Student: How does a small helical protein grip a surface where lysines and arginines, which are costly to pull out of water, lie among tyrosines and prolines? That is the problem posed by this putative HxlR family transcriptional regulator from the TACK group.

The target sequence is: MAKSNRAICLCPLEGVIDIISKKWALLIVNEIGNHGRIRYNDLMKEIQAISPKTLADTLKELVKYNLVKREAFNEIPPRVDYTLTKDGEELRKSIIPILQWALSKKGTVIAHCSCSI

The starting minibinder, 89 residues long, is: PSVEERLRILDELANSLYDHQYDIDASEEDFELAYRIFNEIEWALENDPPRNRRRFYEAARELDREVRRKFPELYRKEYFRELLRRLMA

Co-folded model of the target and the binder:
Amino acid sequence: MAKSNRAICLCPLEGVIDIISKKWALLIVNEIGNHGRIRYNDLMKEIQAISPKTLADTLKELVKYNLVKREAFNEIPPRVDYTLTKDGEELRKSIIPILQWALSKKGTVIAHCSCSI
Amino acid sequence: PSVEERLRILDELANSLYDHQYDIDASEEDFELAYRIFNEIEWALENDPPRNRRRFYEAARELDREVRRKFPELYRKEYFRELLRRLMA
Repeated sequence: MAKSNRAICLCPLEGVIDIISKKWALLIVNEIGNHGRIRYNDLMKEIQAISPKTLADTLKELVKYNLVKREAFNEIPPRVDYTLTKDGEELRKSIIPILQWALSKKGTVIAHCSCSI
Repeated sequence: PSVEERLRILDELANSLYDHQYDIDASEEDFELAYRIFNEIEWALENDPPRNRRRFYEAARELDREVRRKFPELYRKEYFRELLRRLMA
């Protein structure tokens, strides 16, 4: 039997860990936040090498976890926009320390992004 | 239409297809094929000789053909056909 008094239980994070561990999830959250509001194809162009299926599946999961909001507009031509929820924006802000750590490794195999926070 | 205008039309065509992908009864393979054709059109717009857009028009006609076959509900939308017409004008 595990001793719970001295350990931090991470069980409440099991759902979030599943989504944020996906290769593209945090990049997608960050890109939506950078734009404020973005359409699917524009997002796909911002994230190099992502496939349409991977983007669609990951967006569906981000919406399911209430990190991204999908808004469909009844206009001609019909439009769908993606934005961050409040929880999604809080998640985006929470990754900044990780990004700052990665920037400290610039020029290594760990960090090869030119974007700064 | 200028290359820049055709690129904007191409973006709207792609967004029109993918905005509704959850509601379209089409296979993952059909969406992947459409994606490759969109990229081919874009490449041709950027790389065709100034006075010979044969590759562009061949790819654009392929898009028209494949959307008609694989995404018939979208193809029946007047706004989508108008975007295709403007792309190929």

Tutor: Every structure and binding change we discuss is a computational prediction, not an observation. Each trial makes substitutions in the binder and is compared with the running best, initially the starting design.

Student: Trial 1 combines N15V, Y22G and E42K. N15 lies against the target's R39 and N41, hydrogen bonding to the N41 backbone. Y22 rests on its K60 and R70, and E42 grazes its K45. Is binding better or worse?

Tutor: Worse, by prediction, and no reliable pose emerges. Valine cannot make the side-chain hydrogen bond, glycine can loosen a helix, and lysine could repel the target's K45. Any of these might contribute.

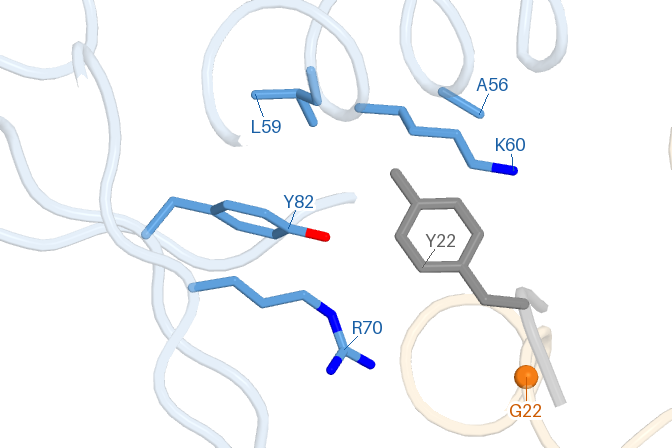
Y22G laid onto the earlier pose, with the old side chain gray, the new residue orange, and target residues including K60 and R70 blue. Throughout, dashed lines are the polar contacts of just the one model drawn; the text counts only contacts that most of the models share.

Student: Trial 2 makes A14L, Y18S and Y79L. On the target, A14 touches N41, Y18 meets Y40 and P52, and Y79 covers I76, P77 and P78. Does binding survive intact?

Tutor: No, it is predicted to weaken greatly, with the placement uncertain. Two aromatic rings disappear while a small side chain grows, so lost packing and crowding are both plausible.

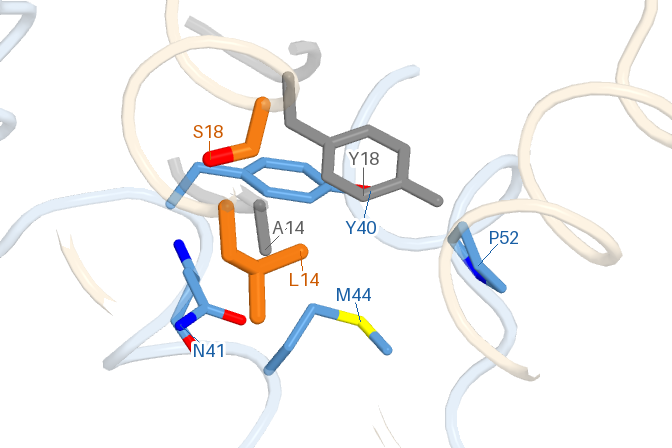
Y18S and A14L beside the target's Y40, N41, M44 and P52.

Student: Trial 3 changes three of those positions differently, with N15Q, Y18I and Y79F. True or false: it outperforms the running best.

Tutor: False, it is expected to fall far short, and no pose is trustworthy. Y79F keeps its ring, so I suspect the longer amide at 15 or the missing ring at 18, but neither is isolated here.

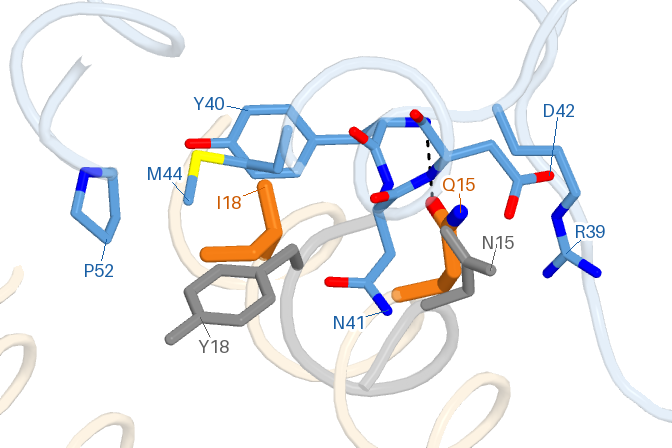
N15Q and Y18I near the target's R39, Y40, N41 and P52.

Student: Trial 4 brings Y22E, P50A and Y79W. Y22 leans on the target's K60 and R70, P50 is in a loop with no steady target contact, and Y79 covers the target's I76 to P78. Which way does binding move?

Tutor: Upward, in the prediction, and all three are carried forward. W79 covers the same three residues, E22 only brushes K60 and R70, and A50 remains uninvolved. A broader ring may suit the prolines, and an acid the basic neighbourhood, but the credit cannot be divided.

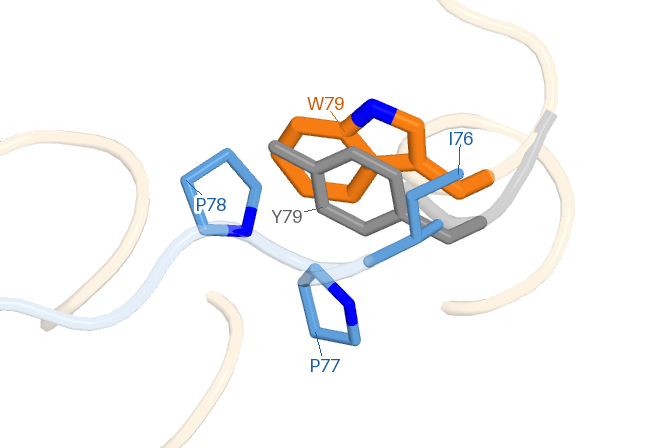
Y79W beside the target's I76, P77 and P78.

Student: Trial 5 has N15A, S16T and E32R. N15 bonds to the target's N41 backbone, S16 skims its P77, and E32 rests on its P52. Is binding preserved?

Tutor: No, predicted binding drops sharply, with no dependable pose. Alanine gives up the hydrogen bond, and arginine brings positive charge toward a basic surface. Either could matter.

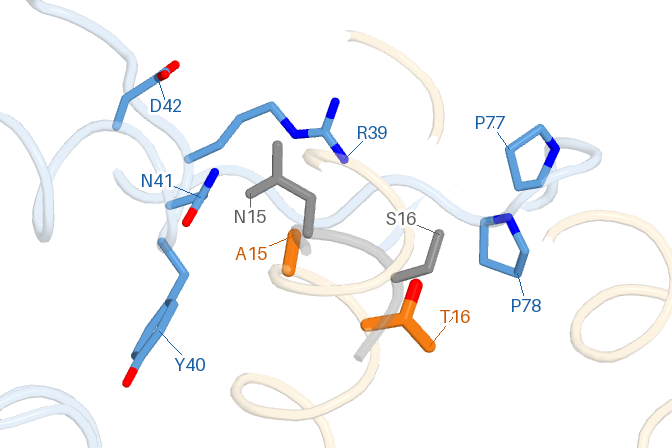
N15A and S16T near the target's R39, N41, P77 and P78.

Student: Trial 6 makes D11F, Y35M and W79Y. D11 hydrogen bonds to the target's N41 and forms a salt bridge with K45, though close to the like-charged D42. Y35 lies on the target's M44 and P52, and W79 on its proline loop. Better or worse?

Tutor: Far worse, as modelled, with the arrangement unresolved. Phenylalanine cannot replace the polar bonds of D11, and both other contact patches change too, so the cause may be shared.

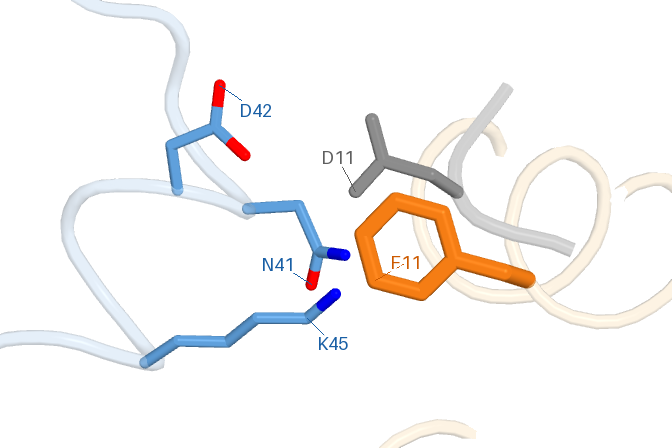
D11F laid onto the earlier pose, near the target's N41, D42 and K45.

Student: Trial 7 is N15Q alone, at the asparagine that nestles against the target's R39 and N41. Does binding come through intact?

Tutor: No, it weakens in the prediction, and no convincing pose remains. Glutamine offers the same amide one carbon farther out, which suggests that bonding to the target's backbone demands a particular reach.

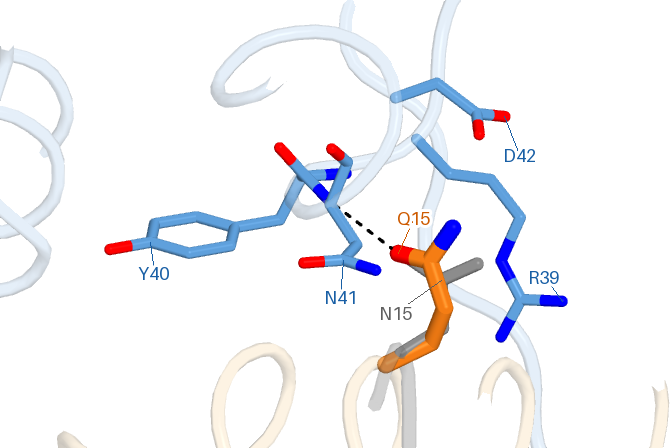
N15Q beside the target's R39, Y40, N41 and D42.

Student: Trial 8 combines Y18W, H20Y and E28K. On the target, Y18 contacts Y40 and P52, H20 contacts P78, and E28 contacts K53. True or false: this beats the running best.

Tutor: False, it is predicted to underperform. W18 keeps Y40 but trades P52 for N41, Y20 has no steady contact, and K28 still lies against K53. The binder's Q21 also loses its hydrogen bond to the target's Y40. Larger rings may fit poorly, or the two lysines may repel.

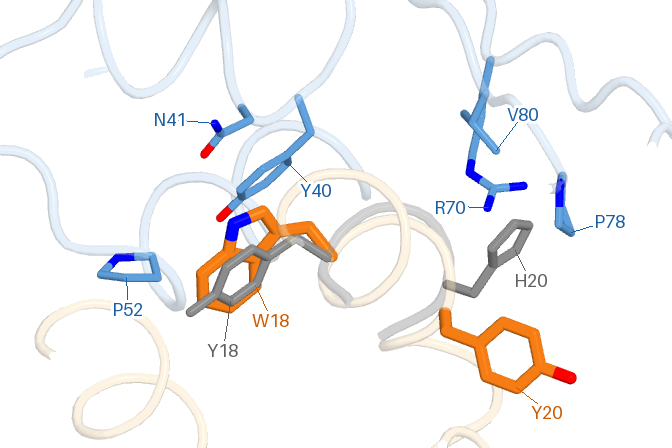
Y18W and H20Y with the target's Y40, N41, P52 and P78.

Student: Trial 9 is E42R. In the running best, E42 forms a salt bridge with the target's K45. Where does binding go?

Tutor: Downward, the prediction says. R42 only grazes the target's N41 and K45. The likely reason is that an attractive pair has become two positive charges.

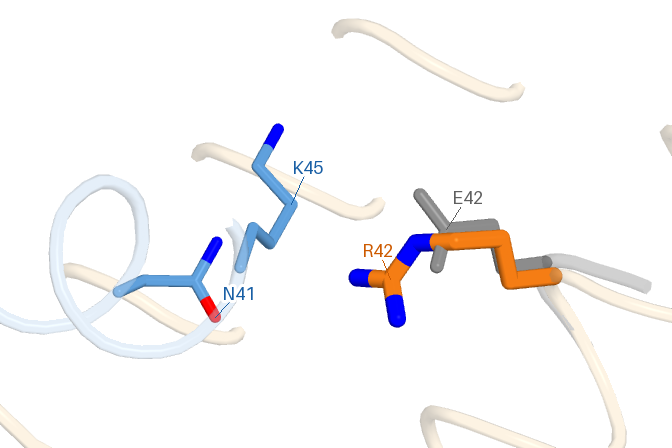
E42R near the target's N41 and K45.

Student: Trial 10 is N15K, again replacing the amide bonded to the target's N41 backbone. Is binding maintained?

Tutor: No, it is predicted to be much reduced, and the binder has no reliable placement. Lysine is probably too long for that bond, and it puts positive charge beside the target's R39.

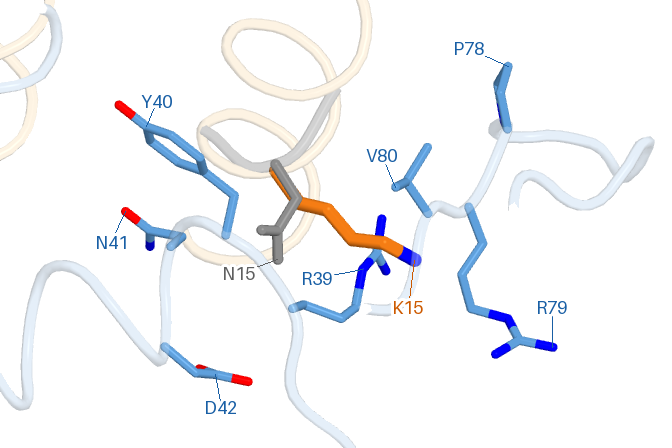
N15K laid onto the earlier pose, near the target's R39, Y40 and N41.

Student: Trial 11 is E28D, shortening the acid that rests on the target's K53. Better or worse?

Tutor: Neither, the two are predicted to be about level, so E28 stays. D28 keeps the contact and adds a salt bridge with K53. Exposed ion pairs compete with water, which may be why this one buys nothing evident.

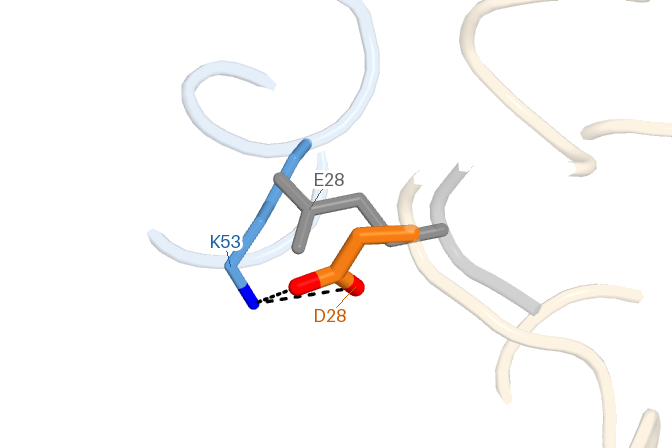
E28D beside the target's K53.

Student: Trial 12 makes D11M, Q21N and Y35K. D11 bonds with the target's N41 and K45, Q21 hydrogen bonds to its Y40 and touches A56, and Y35 covers its M44 and P52. Does binding survive?

Tutor: It is predicted to weaken severely, leaving the pose in doubt. Losing the acid at 11 and putting a charge on a nonpolar patch are both plausible costs. The effect of Q21N cannot be separated.

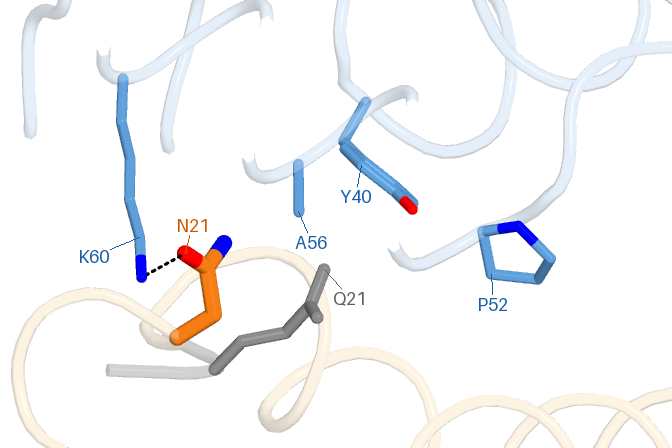
Q21N near the target's Y40, P52, A56 and K60.

Student: Trial 13 is Q21M alone, replacing that glutamine at the target's Y40 and A56. True or false: it outperforms the running best.

Tutor: True, by a large predicted margin, and it becomes the running best. Yet M21 makes no steady target contact. Elsewhere, the binder's E22 gains a hydrogen bond to Y82, D23 a salt bridge with R70, and D25 one with K53. The binder's Y18 leaves P52, and D19 loses its bonds to R39 and R70. Perhaps releasing the glutamine lets the binder settle with its acids better paired, though the contacts do not establish that.

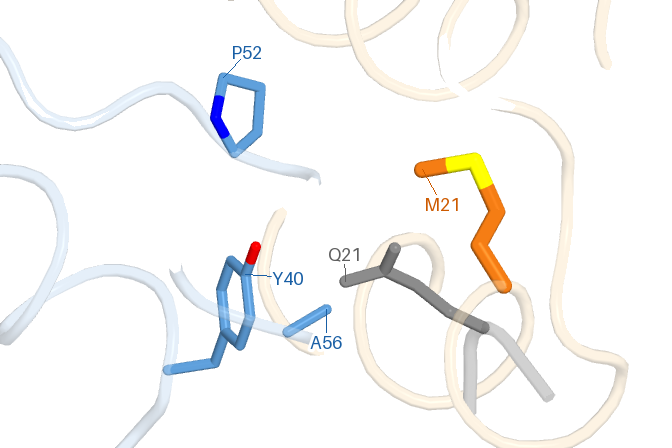
Q21M with the target's Y40, P52 and A56.

Student: Trial 14 swaps acids with D11E, E12D and E22D. On the target, D11 bonds with N41 and K45, E12 pairs with R39 and touches P77, and E22 now pairs with R70 and bonds to Y82. Which direction does binding take?

Tutor: Downward, as computed. E11 keeps the same partners, but D12 hardly reaches R39 or P77. D22 pairs with K60 and R70 and makes a backbone hydrogen bond with K60, but lacks the Y82 bond. The binder's Y18 gains contact with N41, while E32 loses P52. Every charge is unchanged, so side-chain length seems to matter.

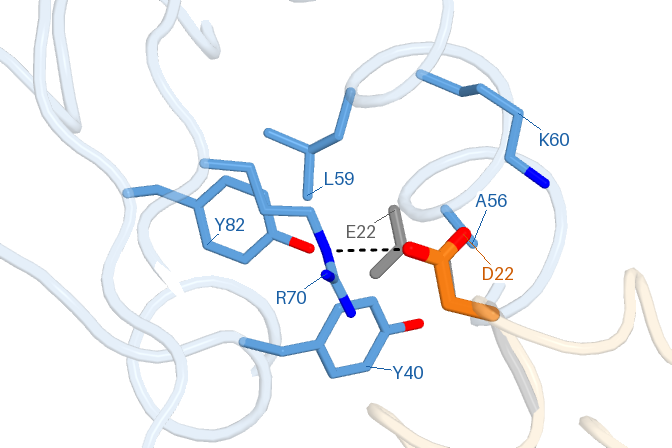
E22D near the target's K60, R70 and Y82.

Student: Trial 15 has E12R, D19N and A26L. E12 pairs with the target's R39, D19 rests on its V80, and A26 makes a backbone hydrogen bond with its K53. Is binding preserved?

Tutor: No, the predicted loss is large. R12 keeps P77 but loses the salt bridge, while N19 and L26 retain their contacts. The binder's D11 also loses its pairing with K45, and E32 leaves P52. Reversing the charge beside R39 is one suspect, and the bulk at 26 another.

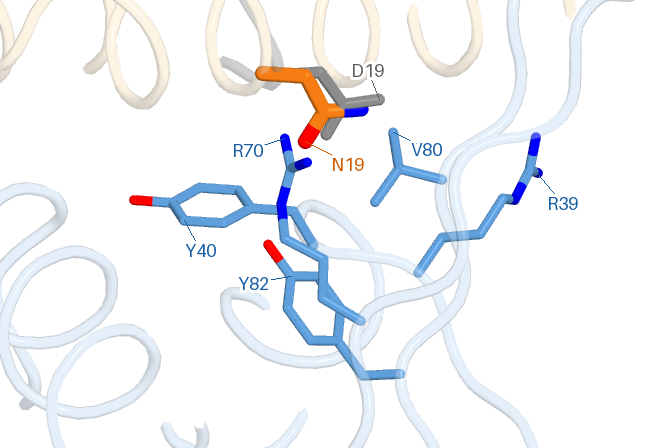
D19N near the target's R39, R70 and V80.

Student: Trial 16 is N15D. The asparagine now bonds to the backbone of both Y40 and N41 on the target, next to R39. Better or worse?

Tutor: Far worse, by prediction. D15 gains a salt bridge with R39 and keeps the N41 backbone bond, but loses the one to Y40. The binder's D11 loses its N41 bond and E32 its P52 contact, although Y18 picks up N41. Aspartate matches asparagine in size but cannot donate a side-chain hydrogen bond, and is harder to strip of water. The site appears to need a neutral amide of this length.

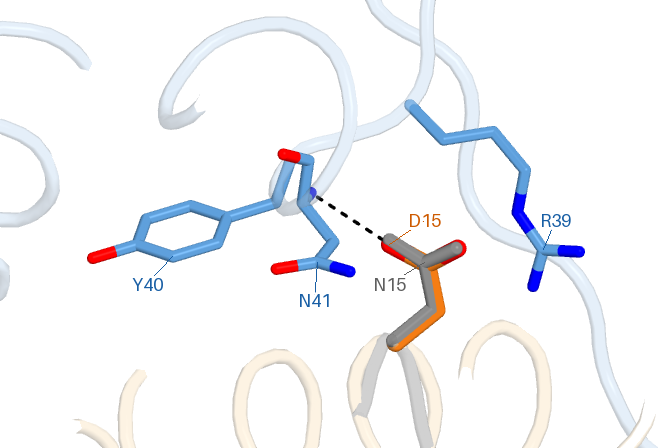
N15D beside the target's R39, Y40 and N41.

Student: Trial 17 is A26I, at the loop residue whose backbone bonds with the target's K53. Does binding stay intact?

Tutor: No, it is expected to weaken greatly. The backbone bond persists, the binder's E22 gains contact with K60, and E32 loses P52. These changes explain little. A bulky side chain may strain the loop, which would also fit the trial containing A26L.

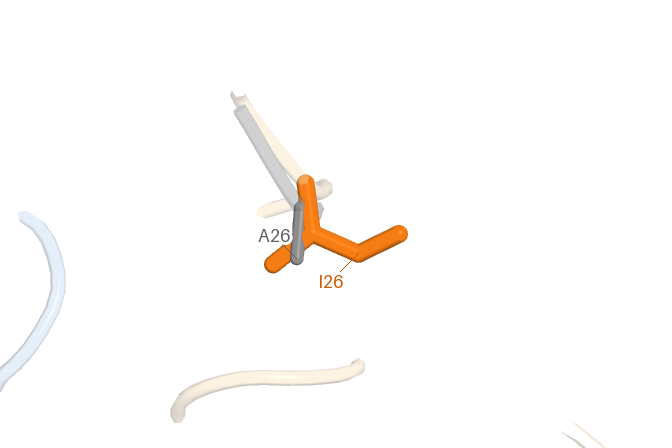
A26I, with no target residue close enough to be drawn.

Student: Trial 18 combines E22K, D25T and F31R. E22 bonds with the target's R70 and Y82. D25 pairs with its K53 and K60, near the like-charged D57, and F31 lies on its P52, K53 and A56. True or false: this variant comes out ahead.

Tutor: False, it is predicted to trail badly, without a credible pose. Two acids and a ring give way to a threonine and two positive charges, which probably suits this basic stretch poorly.

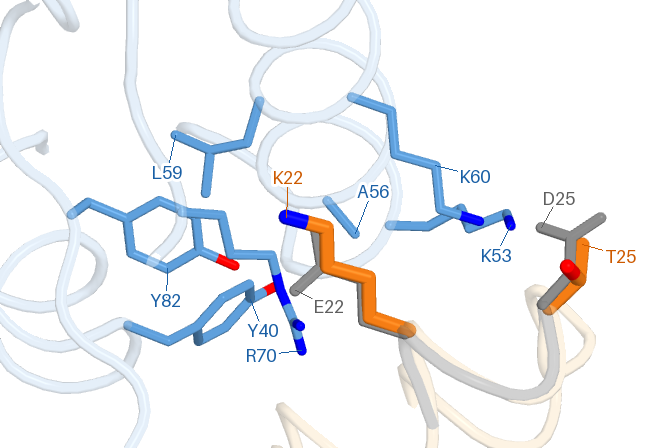
E22K and D25T laid onto the earlier pose, near the target's K53, K60, R70 and Y82.

Student: Trial 19 makes D11H, Y18R and E28L. D11 bonds with the target's N41 and K45, Y18 lies on its Y40, and E28 on its K53. Where does binding head?

Tutor: Steeply downward in the prediction, with no secure placement. Again two acids and an aromatic contact change together, so no single substitution can be blamed.

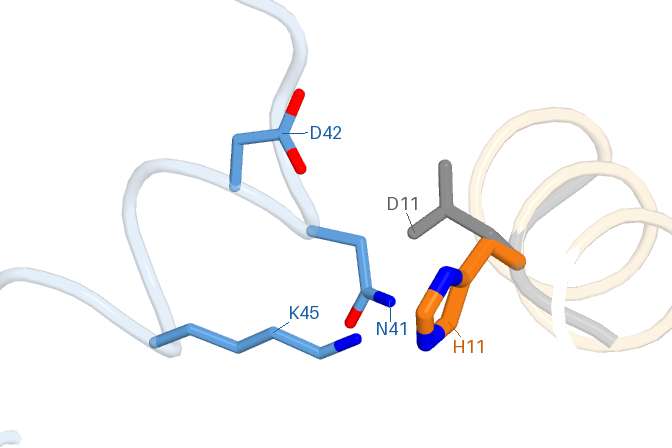
D11H laid onto the earlier pose, near the target's N41, D42 and K45.

Student: Which design is best overall?

Tutor: The one from trial 13, carrying Q21M, Y22E, P50A and Y79W. It is predicted to bind far better than the starting design, with a confidently modelled interface.

Its sequence is: PSVEERLRILDELANSLYDHMEDIDASEEDFELAYRIFNEIEWALENDPARNRRRFYEAARELDREVRRKFPELYRKEWFRELLRRLMA

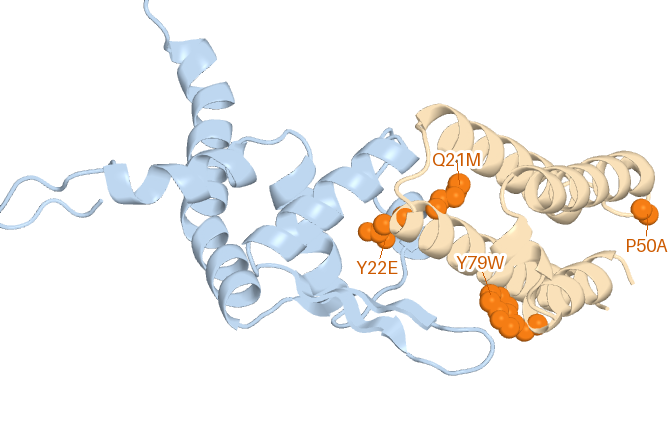
The final complex, with the target pale blue, the binder pale orange, and side chains that differ from the start as orange spheres.

Student: So what does this target want from a binder?

Tutor: The predictions favor asparagine at binder position 15, bonding to the target's Y40 and N41 backbone. They favor methionine over glutamine at 21, though its benefit seems indirect, a small alanine at 26, and glutamate over arginine at 42, facing the target's K45.

Other preferences rest on combined substitutions or modelled contacts, so they are less certain. The binder's acids meet the target's bases: D11 with K45, E12 with R39, E22 and D23 with R70, and D25 with K53 and K60. Either acid serves at 28. The binder's rings cover the less polar patches: Y18 on Y40, F31 and Y35 around P52, and W79 on I76 to P78.

The predictions argue against positive charges facing this surface, stripping away those rings, bulk at 26, and changing the length or charge of N15, even to gain a salt bridge.